A surface crowded with charged and polar side chains is awkward to bind, because each group that loses its water needs a suitable partner in return. The site considered here, on a transcriptional regulator from Campylobacterales, is mostly helical and mixes glutamates, lysines and glutamines with a few hydrophobic residues. The binder is an antibody Fv. All structures and binding effects described here are computed predictions, not measurements.

Target sequence, possibly a single domain of the protein: MQYLDCSKTQNIVKSTCQELGITQKELAEQLDVPQSTVSGWAKGDIPKMTKLALELMLENKSLKHKLQIFKEAHKIASEL

Starting Fv: VH: EVQLVESGGGLVQPGGSLRLSCAASGFSISKADLHWVRQAPGKGLEWVAYISDGSIVTYYADSVKGRFTISADTSKNTAYLQMNSLRAEDTAVYYCAREILFIFSSVLRYWGQGTLVTVSS VL: DIQMTQSPSSLSASVGDRVTITCRASQSIDNLLAWYQQKPGKAPKLLIYSASRLLSGVPSRFSGSRSGTDFTLTISSLQPEDFATYYCQQSLSDLWTFGQGTKVEIK

The two are predicted to dock like this:
Amino acid sequence: MQYLDCSKTQNIVKSTCQELGITQKELAEQLDVPQSTVSGWAKGDIPKMTKLALELMLENKSLKHKLQIFKEAHKIASEL
Amino acid sequence: EVQLVESGGGLVQPGGSLRLSCAASGFSISKADLHWVRQAPGKGLEWVAYISDGSIVTYYADSVKGRFTISADTSKNTAYLQMNSLRAEDTAVYYCAREILFIFSSVLRYWGQGTLVTVSS
Amino acid sequence: DIQMTQSPSSLSASVGDRVTITCRASQSIDNLLAWYQQKPGKAPKLLIYSASRLLSGVPSRFSGSRSGTDFTLTISSLQPEDFATYYCQQSLSDLWTFGQGTKVEIK
């Protein structure tokens, strides 16, 4: 969680994988990079554009979930 | 390593019930979108059921709706397919598969090896 | 429901041949189509996602393309290990559907 106290750096690669429910191997596959590259990012050296890509992946999953919740709520309401 | 292992298949009579298990390892099932896909002997793949991340939403194929229930138990890291009122046409290998949302689309990236359900008199 | 109509249902080809398999969606699915390979006795395996994106580790002789609602899987030079059944699958709707499958046999 990147909004936590910044003096204790939480690695964005690890937090992204945890939030997406995927492994670093799976992240490497999605980004089409070697797993060793992702491992390097997990150690703290992450390009700015890569960080943006991870943030967008998190937002994409969040939006998918919100849409699923809205569809389910709408279905329930229409059956009342 | 991501793994899915199905179990619980077997021989059951028409009208019977069976519960399939999908034991997951290498990831938390509470953070996963999971599907059941079946394949009748000599036939193609047929999507059966879906359970979302957090078990909030479920979807079912029309052919099984009302008879099958997908669920998850996060304490055991295992998903289930409860199959009731079984019919001969439910005879198939049942696969558990994990959906991964790639940047551009969702796919069934990881599959178990399947468990055979035979519905026969 | 979105129907995926796959053709041909089977084909026989020689090693080295260019093989083309077609999948048609009953409505627009954008590029939300995946291709899977299944060998006898094994679970399906993802090859291509988003119509044309090759999964890492899949041989470059495999490619995918889209023209409207028509999708194509191409094997540029068939190898003996490519004997398998191929399935397309749409992920636009909440009710996912597969094509009927195409069995590729090596002569």

Antibody residues carry H: for the heavy chain or L: for the light chain, and target residues have no prefix. Numbering is sequential along each chain. Each trial starts from the parent, the best design up to that point.

## Trial 1: H:V57Y

With H:V57Y in CDR-H2, predicted binding gets better. Valine touches only Gln68, whereas tyrosine lies against Gln68, Lys71 and Glu72, probably because its ring can span a turn of the helix. Nearby, the H:Thr58 backbone gains a hydrogen bond to Lys75. Other contacts shift too, and H:Lys31 loses its salt bridge with Glu19. The mutation is carried forward.

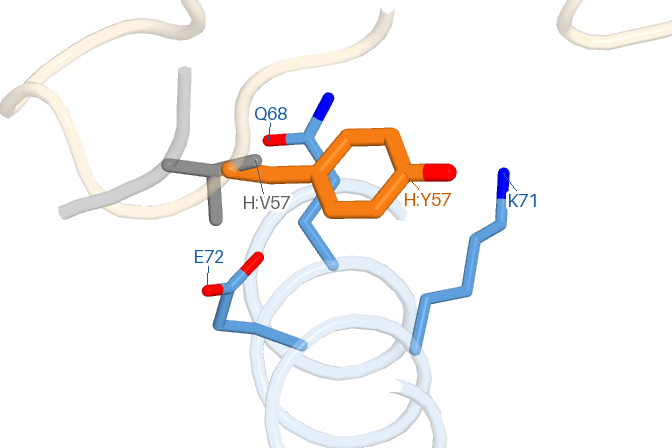
H:V57Y beside Gln68, Lys71 and Glu72, with the old side chain in gray, the new one in orange and target residues in blue. Dashes in these pictures mark polar contacts in a single prediction; the description keeps to bonds found in a majority of the models.

## Trial 2: H:Y50H

Judged against the parent, H:Y50H in CDR-H2 confers greatly diminished predicted binding. Tyrosine hydrogen-bonds to Gln68, while histidine, presumably too short, makes no lasting target contact. The salt bridge from H:Asp33 to Lys64 also goes, and H:Tyr57 loses Lys71 and Glu72. New contacts elsewhere, including a hydrogen bond from H:Tyr59 to Gln68, do not compensate, and the parent stays.

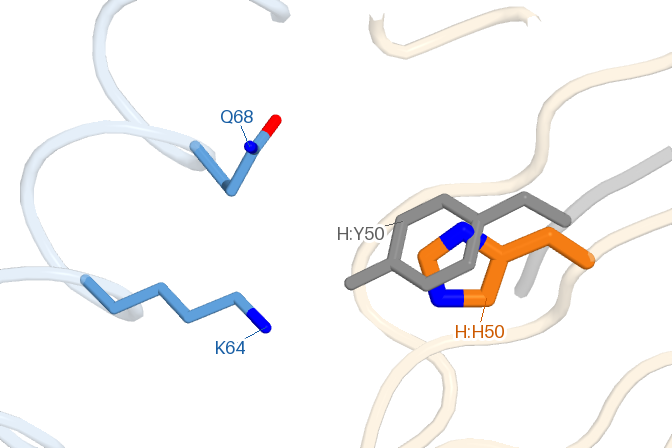
H:Y50H with the target's Lys64 and Gln68.

## Trial 3: H:D33S, H:S52N and H:F102L

Together, H:D33S, H:S52N and H:F102L strongly destabilize the modelled complex. In the parent, H:Asp33 in CDR-H1 pairs with Lys64, H:Ser52 in CDR-H2 grazes Gln68, and H:Phe102 in CDR-H3 rests against Glu29 and Gln30. The variant cannot be placed reliably on the target, so its contacts are unknown. Losing the charge or the ring could each be costly, but the effects cannot be separated. None is kept.

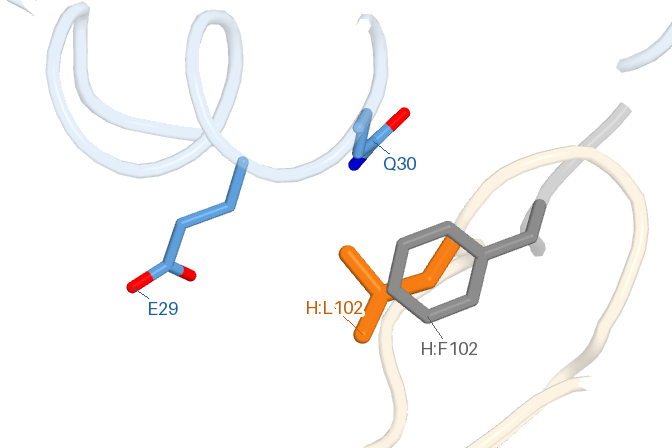
H:F102L with the target's Glu29 and Gln30.

## Trial 4: H:Y50S

When it comes to H:Y50S, predicted binding gets much worse. The tyrosine that bonds to Gln68 is gone, and no dependable model of the complex emerges. Since serine also has a hydroxyl and histidine also has a ring, the position seems to need tyrosine's combination of bulk and reach. H:Tyr50 remains.

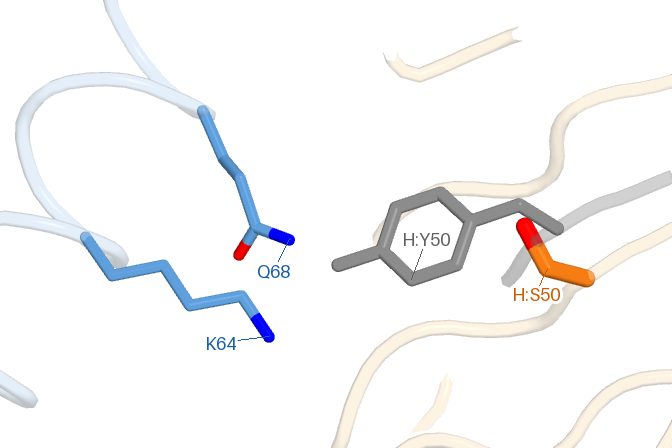
H:Y50S shown with Lys64 and Gln68.

## Trial 5: H:I100F

Relative to the parent, H:I100F in CDR-H3 confers improved predicted binding. Isoleucine meets only Gln30, while phenylalanine also reaches Ile22 and Glu26. The larger ring plausibly buries more nonpolar surface, covering both Ile22 and the carbon stems of its polar neighbours. L:Asp94 loses some packing against Lys71, but the variant becomes the parent.

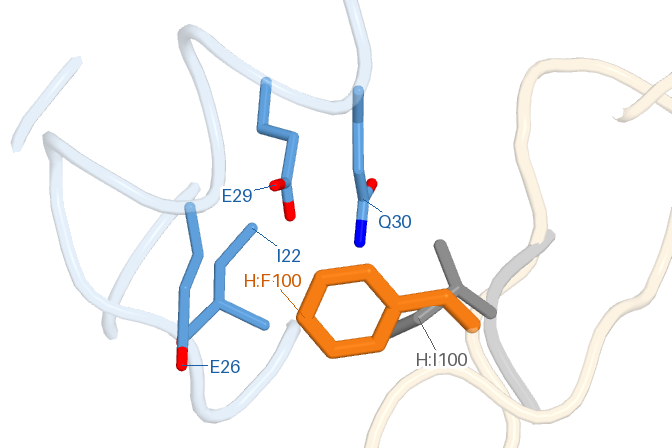
H:I100F among Ile22, Glu26, Glu29 and Gln30.

## Trial 6: H:L101I

H:L101I in CDR-H3 leaves the computed stability of the complex about unchanged. Leucine only brushes Gln30 and Asn60, and its isomer leans on Lys64 instead. This looks like an even exchange of modest contacts, and the parent is retained.

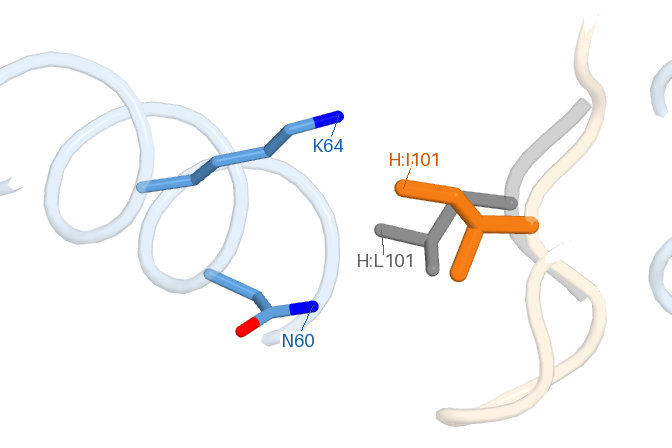
H:L101I with the target's Asn60 and Lys64.

## Trial 7: H:D33E, H:L101A and L:L95P

With H:D33E, H:L101A and L:L95P, binding is predicted to get worse. Glutamate preserves the salt bridge to Lys64, and H:Ala101 replaces leucine's light contacts with a backbone hydrogen bond to Gln30. Neither residue at L:95, in CDR-L3, engages the target. Elsewhere CDR-H3 gains contact with Glu29 and Leu31, but H:Phe100 leaves Ile22 and H:Arg98 loses its hydrogen bond to Gly21. Those losses may explain the decline, though no single mutation can be blamed. The set is dropped.

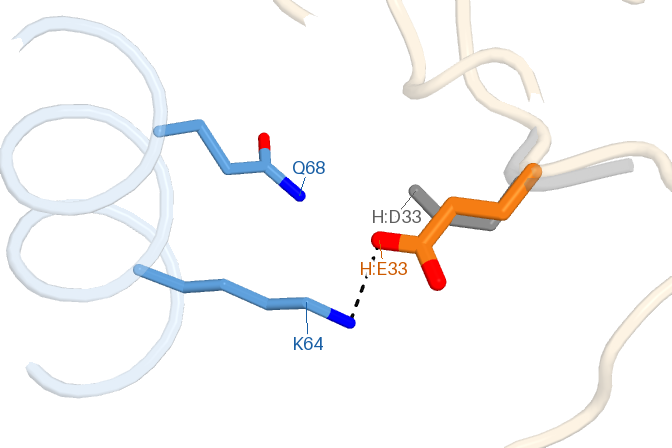
H:D33E beside Lys64 and Gln68.

## Trial 8: L:L92R

Compared with the parent, L:L92R in CDR-L3 confers essentially no change in predicted binding. Neither leucine nor arginine keeps contact with the target, so the added charge apparently finds no partner. The mutation is not adopted.

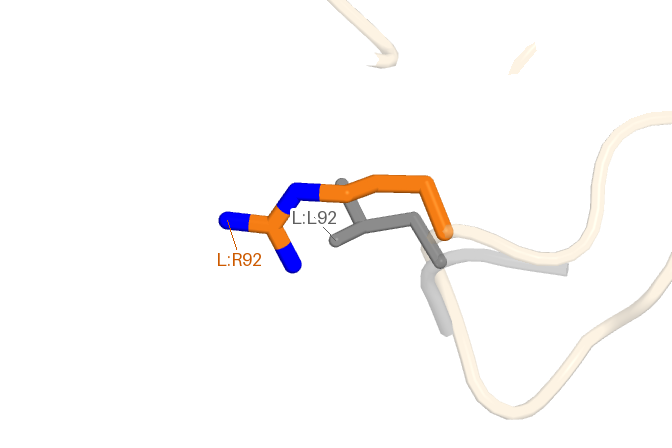
L:L92R, with no target residue near enough to be drawn.

## Trial 9: L:Y49N

The framework mutation L:Y49N leaves the modelled complex about as stable as before. Tyrosine skims Glu29 and Asp32, and the smaller asparagine loses that touch, while the salt bridge between H:Lys31 and Glu19 reappears. The ring seems to contribute little, and the parent stands.

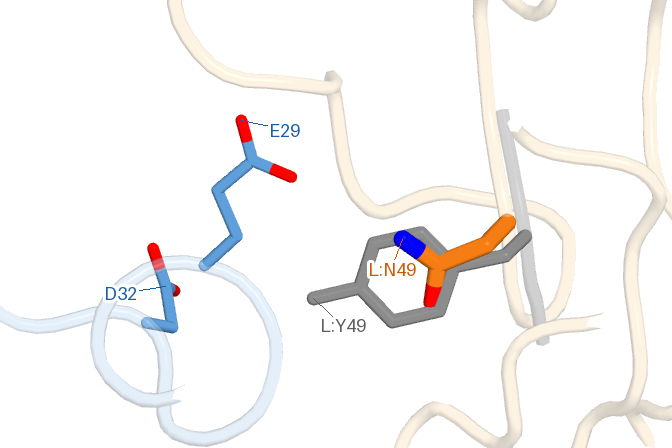
L:Y49N with the target's Glu29 and Asp32.

## Trial 10: H:R98N

For H:R98N in CDR-H3, predicted binding gets worse. Arginine donates a hydrogen bond to the backbone of Gly21, in a target loop, whereas asparagine makes no persistent contact. Asparagine can also donate hydrogen bonds, so the likely problem is reach, although the lost charge may matter too. H:Arg98 stays.

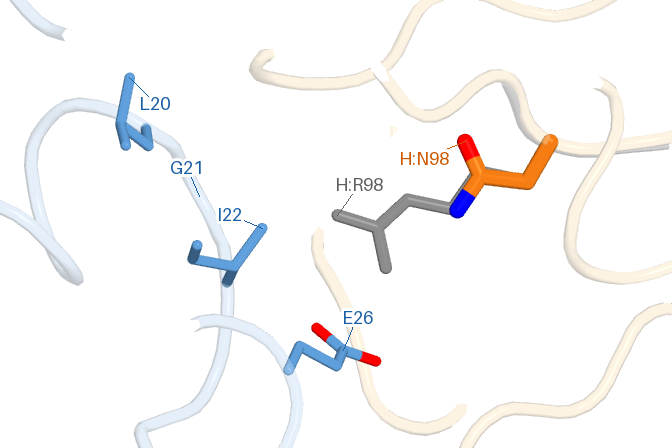
H:R98N near Leu20, Gly21, Ile22 and Glu26.

## Trial 11: H:D33Y, H:D53N and H:T58D

Judged against the parent, H:D33Y, H:D53N and H:T58D confer sharply diminished predicted binding. The parent's H:Asp33 and H:Asp53 form salt bridges with Lys64 and Lys61 respectively, and H:Thr58 hydrogen-bonds to Lys75. The variant's placement is too uncertain to read contacts from. Removing both carboxylates opposite a lysine-rich helix is a plausible cause, but neither is tested alone. The set is discarded.

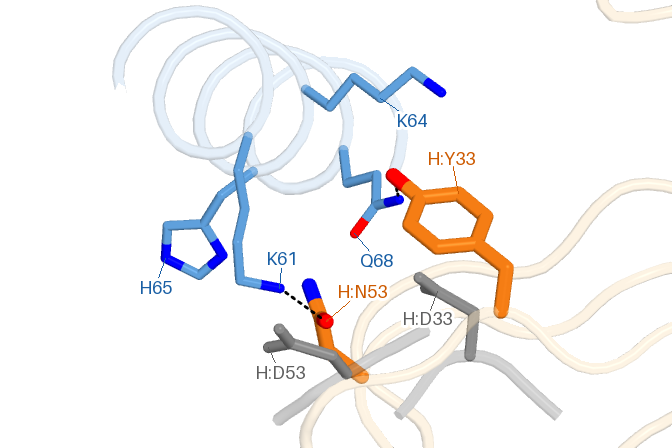
H:D33Y and H:D53N with Lys61, Lys64, His65 and Gln68.

## Trial 12: H:K31L, H:L101I and H:F104G

The combination of H:K31L, H:L101I and H:F104G stabilizes the predicted complex. In CDR-H1, leucine sits against Gly21 as lysine did. In CDR-H3, H:Ile101 again settles on Lys64, and neither residue at H:104 holds a target contact. H:Ser52 gains a hydrogen bond to Gln68, while H:Glu99 loses its salt bridge with Lys64.

These contacts do not clearly explain the gain. H:L101I alone makes little difference in trial 6, which points to the other mutations or to a joint effect. All three are carried forward.

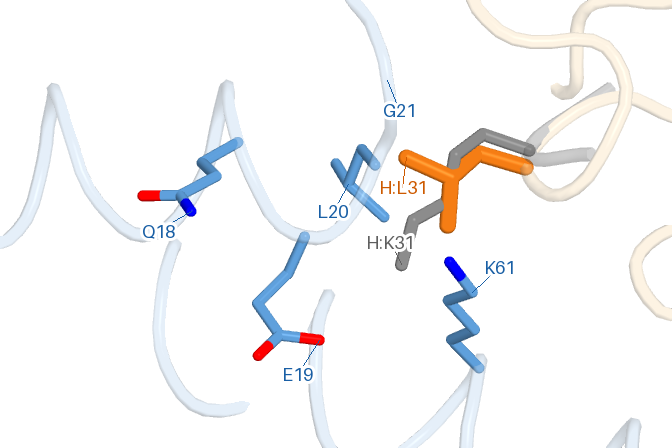
H:K31L with Gln18, Glu19, Leu20, Gly21 and Lys61.

## Trial 13: H:Y57V

With the reversion H:Y57V, predicted binding gets much worse. Valine keeps Gln68 but gives up Lys71 and Glu72. The hydrogen bonds from H:Ser52 to Gln68 and from H:Thr58 to Lys75 disappear as well, suggesting that the ring helps seat the rest of CDR-H2 against the helix. The parent keeps tyrosine.

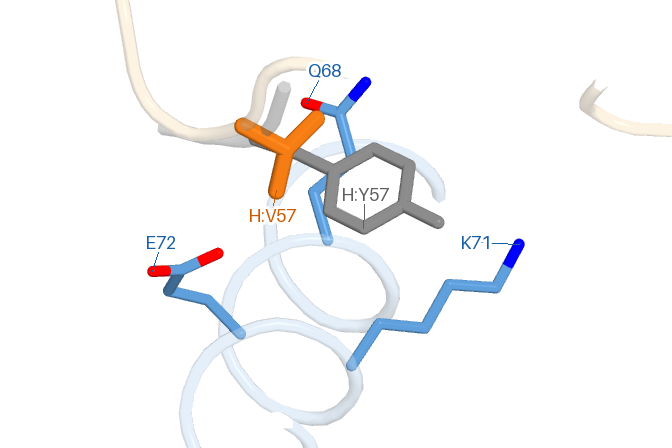
H:Y57V beside Gln68, Lys71 and Glu72.

## Trial 14: H:Y59T

Set against the parent, H:Y59T confers no appreciable change in predicted binding. Neither side chain engages the target consistently, so even within CDR-H2 an aromatic ring appears dispensable when it has nothing to rest on. The parent is unchanged.

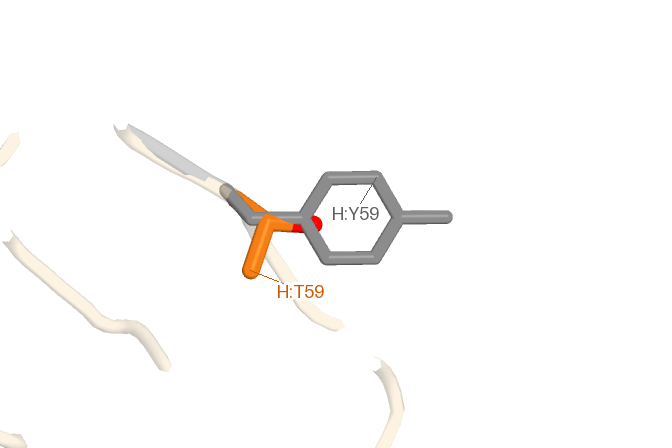
H:Y59T, with no target residue within drawing distance.

## Trial 15: H:L31K, H:Y57V and L:S91T

Combining H:L31K, H:Y57V and L:S91T greatly destabilizes the computed complex. Lysine takes over leucine's contact with Gly21, and L:91 in CDR-L3 makes no lasting contact either way. Valine again reaches only Gln68, and the same hydrogen bonds vanish as in trial 13. H:Y57V alone produces a large drop there, so it probably accounts for most of this one. None of the mutations is kept.

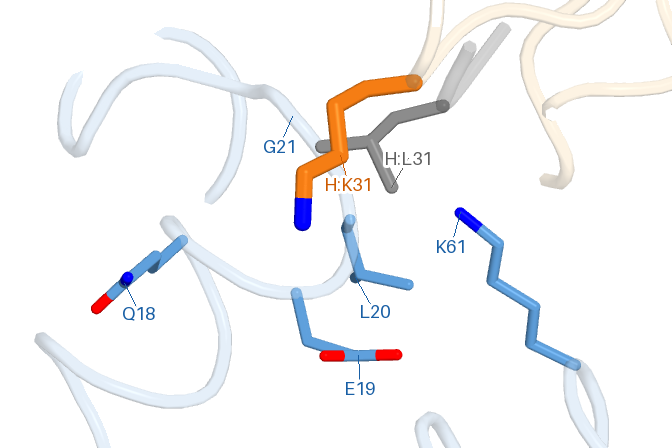
H:L31K with Gln18, Glu19, Leu20, Gly21 and Lys61.

## Trial 16: H:Y57D

When it comes to H:Y57D, predicted binding gets far worse. The ring covering Gln68, Lys71 and Glu72 is removed, and no trustworthy bound arrangement is found. Aspartate, like valine, is probably too small to cover this patch, and its charge may also be repelled by Glu72. The parent stays.

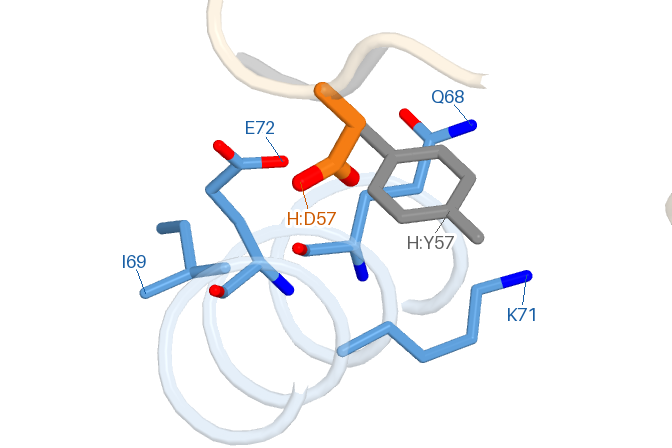
H:Y57D laid onto the parent's pose, with Gln68, Ile69, Lys71 and Glu72.

## The final design

The best design is the one from trial 12, which carries H:K31L, H:V57Y, H:I100F, H:L101I and H:F104G with an unchanged light chain. It is predicted to bind far better than the starting Fv, and its interface is modelled with confidence.

Final Fv: VH: EVQLVESGGGLVQPGGSLRLSCAASGFSISLADLHWVRQAPGKGLEWVAYISDGSIYTYYADSVKGRFTISADTSKNTAYLQMNSLRAEDTAVYYCAREFIFIGSSVLRYWGQGTLVTVSS VL: DIQMTQSPSSLSASVGDRVTITCRASQSIDNLLAWYQQKPGKAPKLLIYSASRLLSGVPSRFSGSRSGTDFTLTISSLQPEDFATYYCQQSLSDLWTFGQGTKVEIK

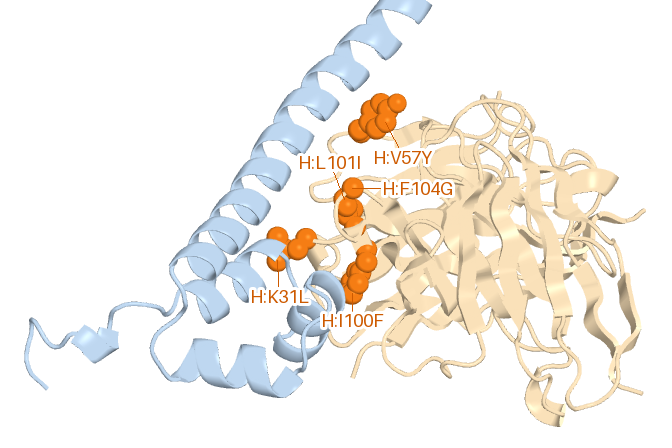
The whole final complex, with the target in pale blue, the binder in pale orange and side chains that differ from the start as orange spheres.

## What this target wants

The predictions favor aromatic rings laid across this polar surface: tyrosine at H:57 over Gln68, Lys71 and Glu72, and phenylalanine at H:100 against Ile22, Glu26 and Gln30. They also favor long hydrogen-bonding side chains, with H:Tyr50 reaching Gln68 and H:Arg98 reaching the Gly21 backbone. Single mutations support each of these preferences.

Complementary charges complete the modelled interface. H:Asp33, H:Asp53 and L:Asp94 pair with Lys64, Lys61 and Lys71, while H:Arg109 and L:Arg53 pair with Glu29 and Asp32. The evidence here is less direct, since the heavy-chain aspartates change only in combinations and the others are never mutated. Likewise, H:Leu31, H:Ile101 and H:Gly104 are favored only as a set.

The predictions argue against smaller side chains at H:50, H:57 and H:98, and against combinations that remove the acids facing Lys61 and Lys64. The substitutions tried at H:59, L:49 and L:92, which have little or no target contact, offer no predicted gain.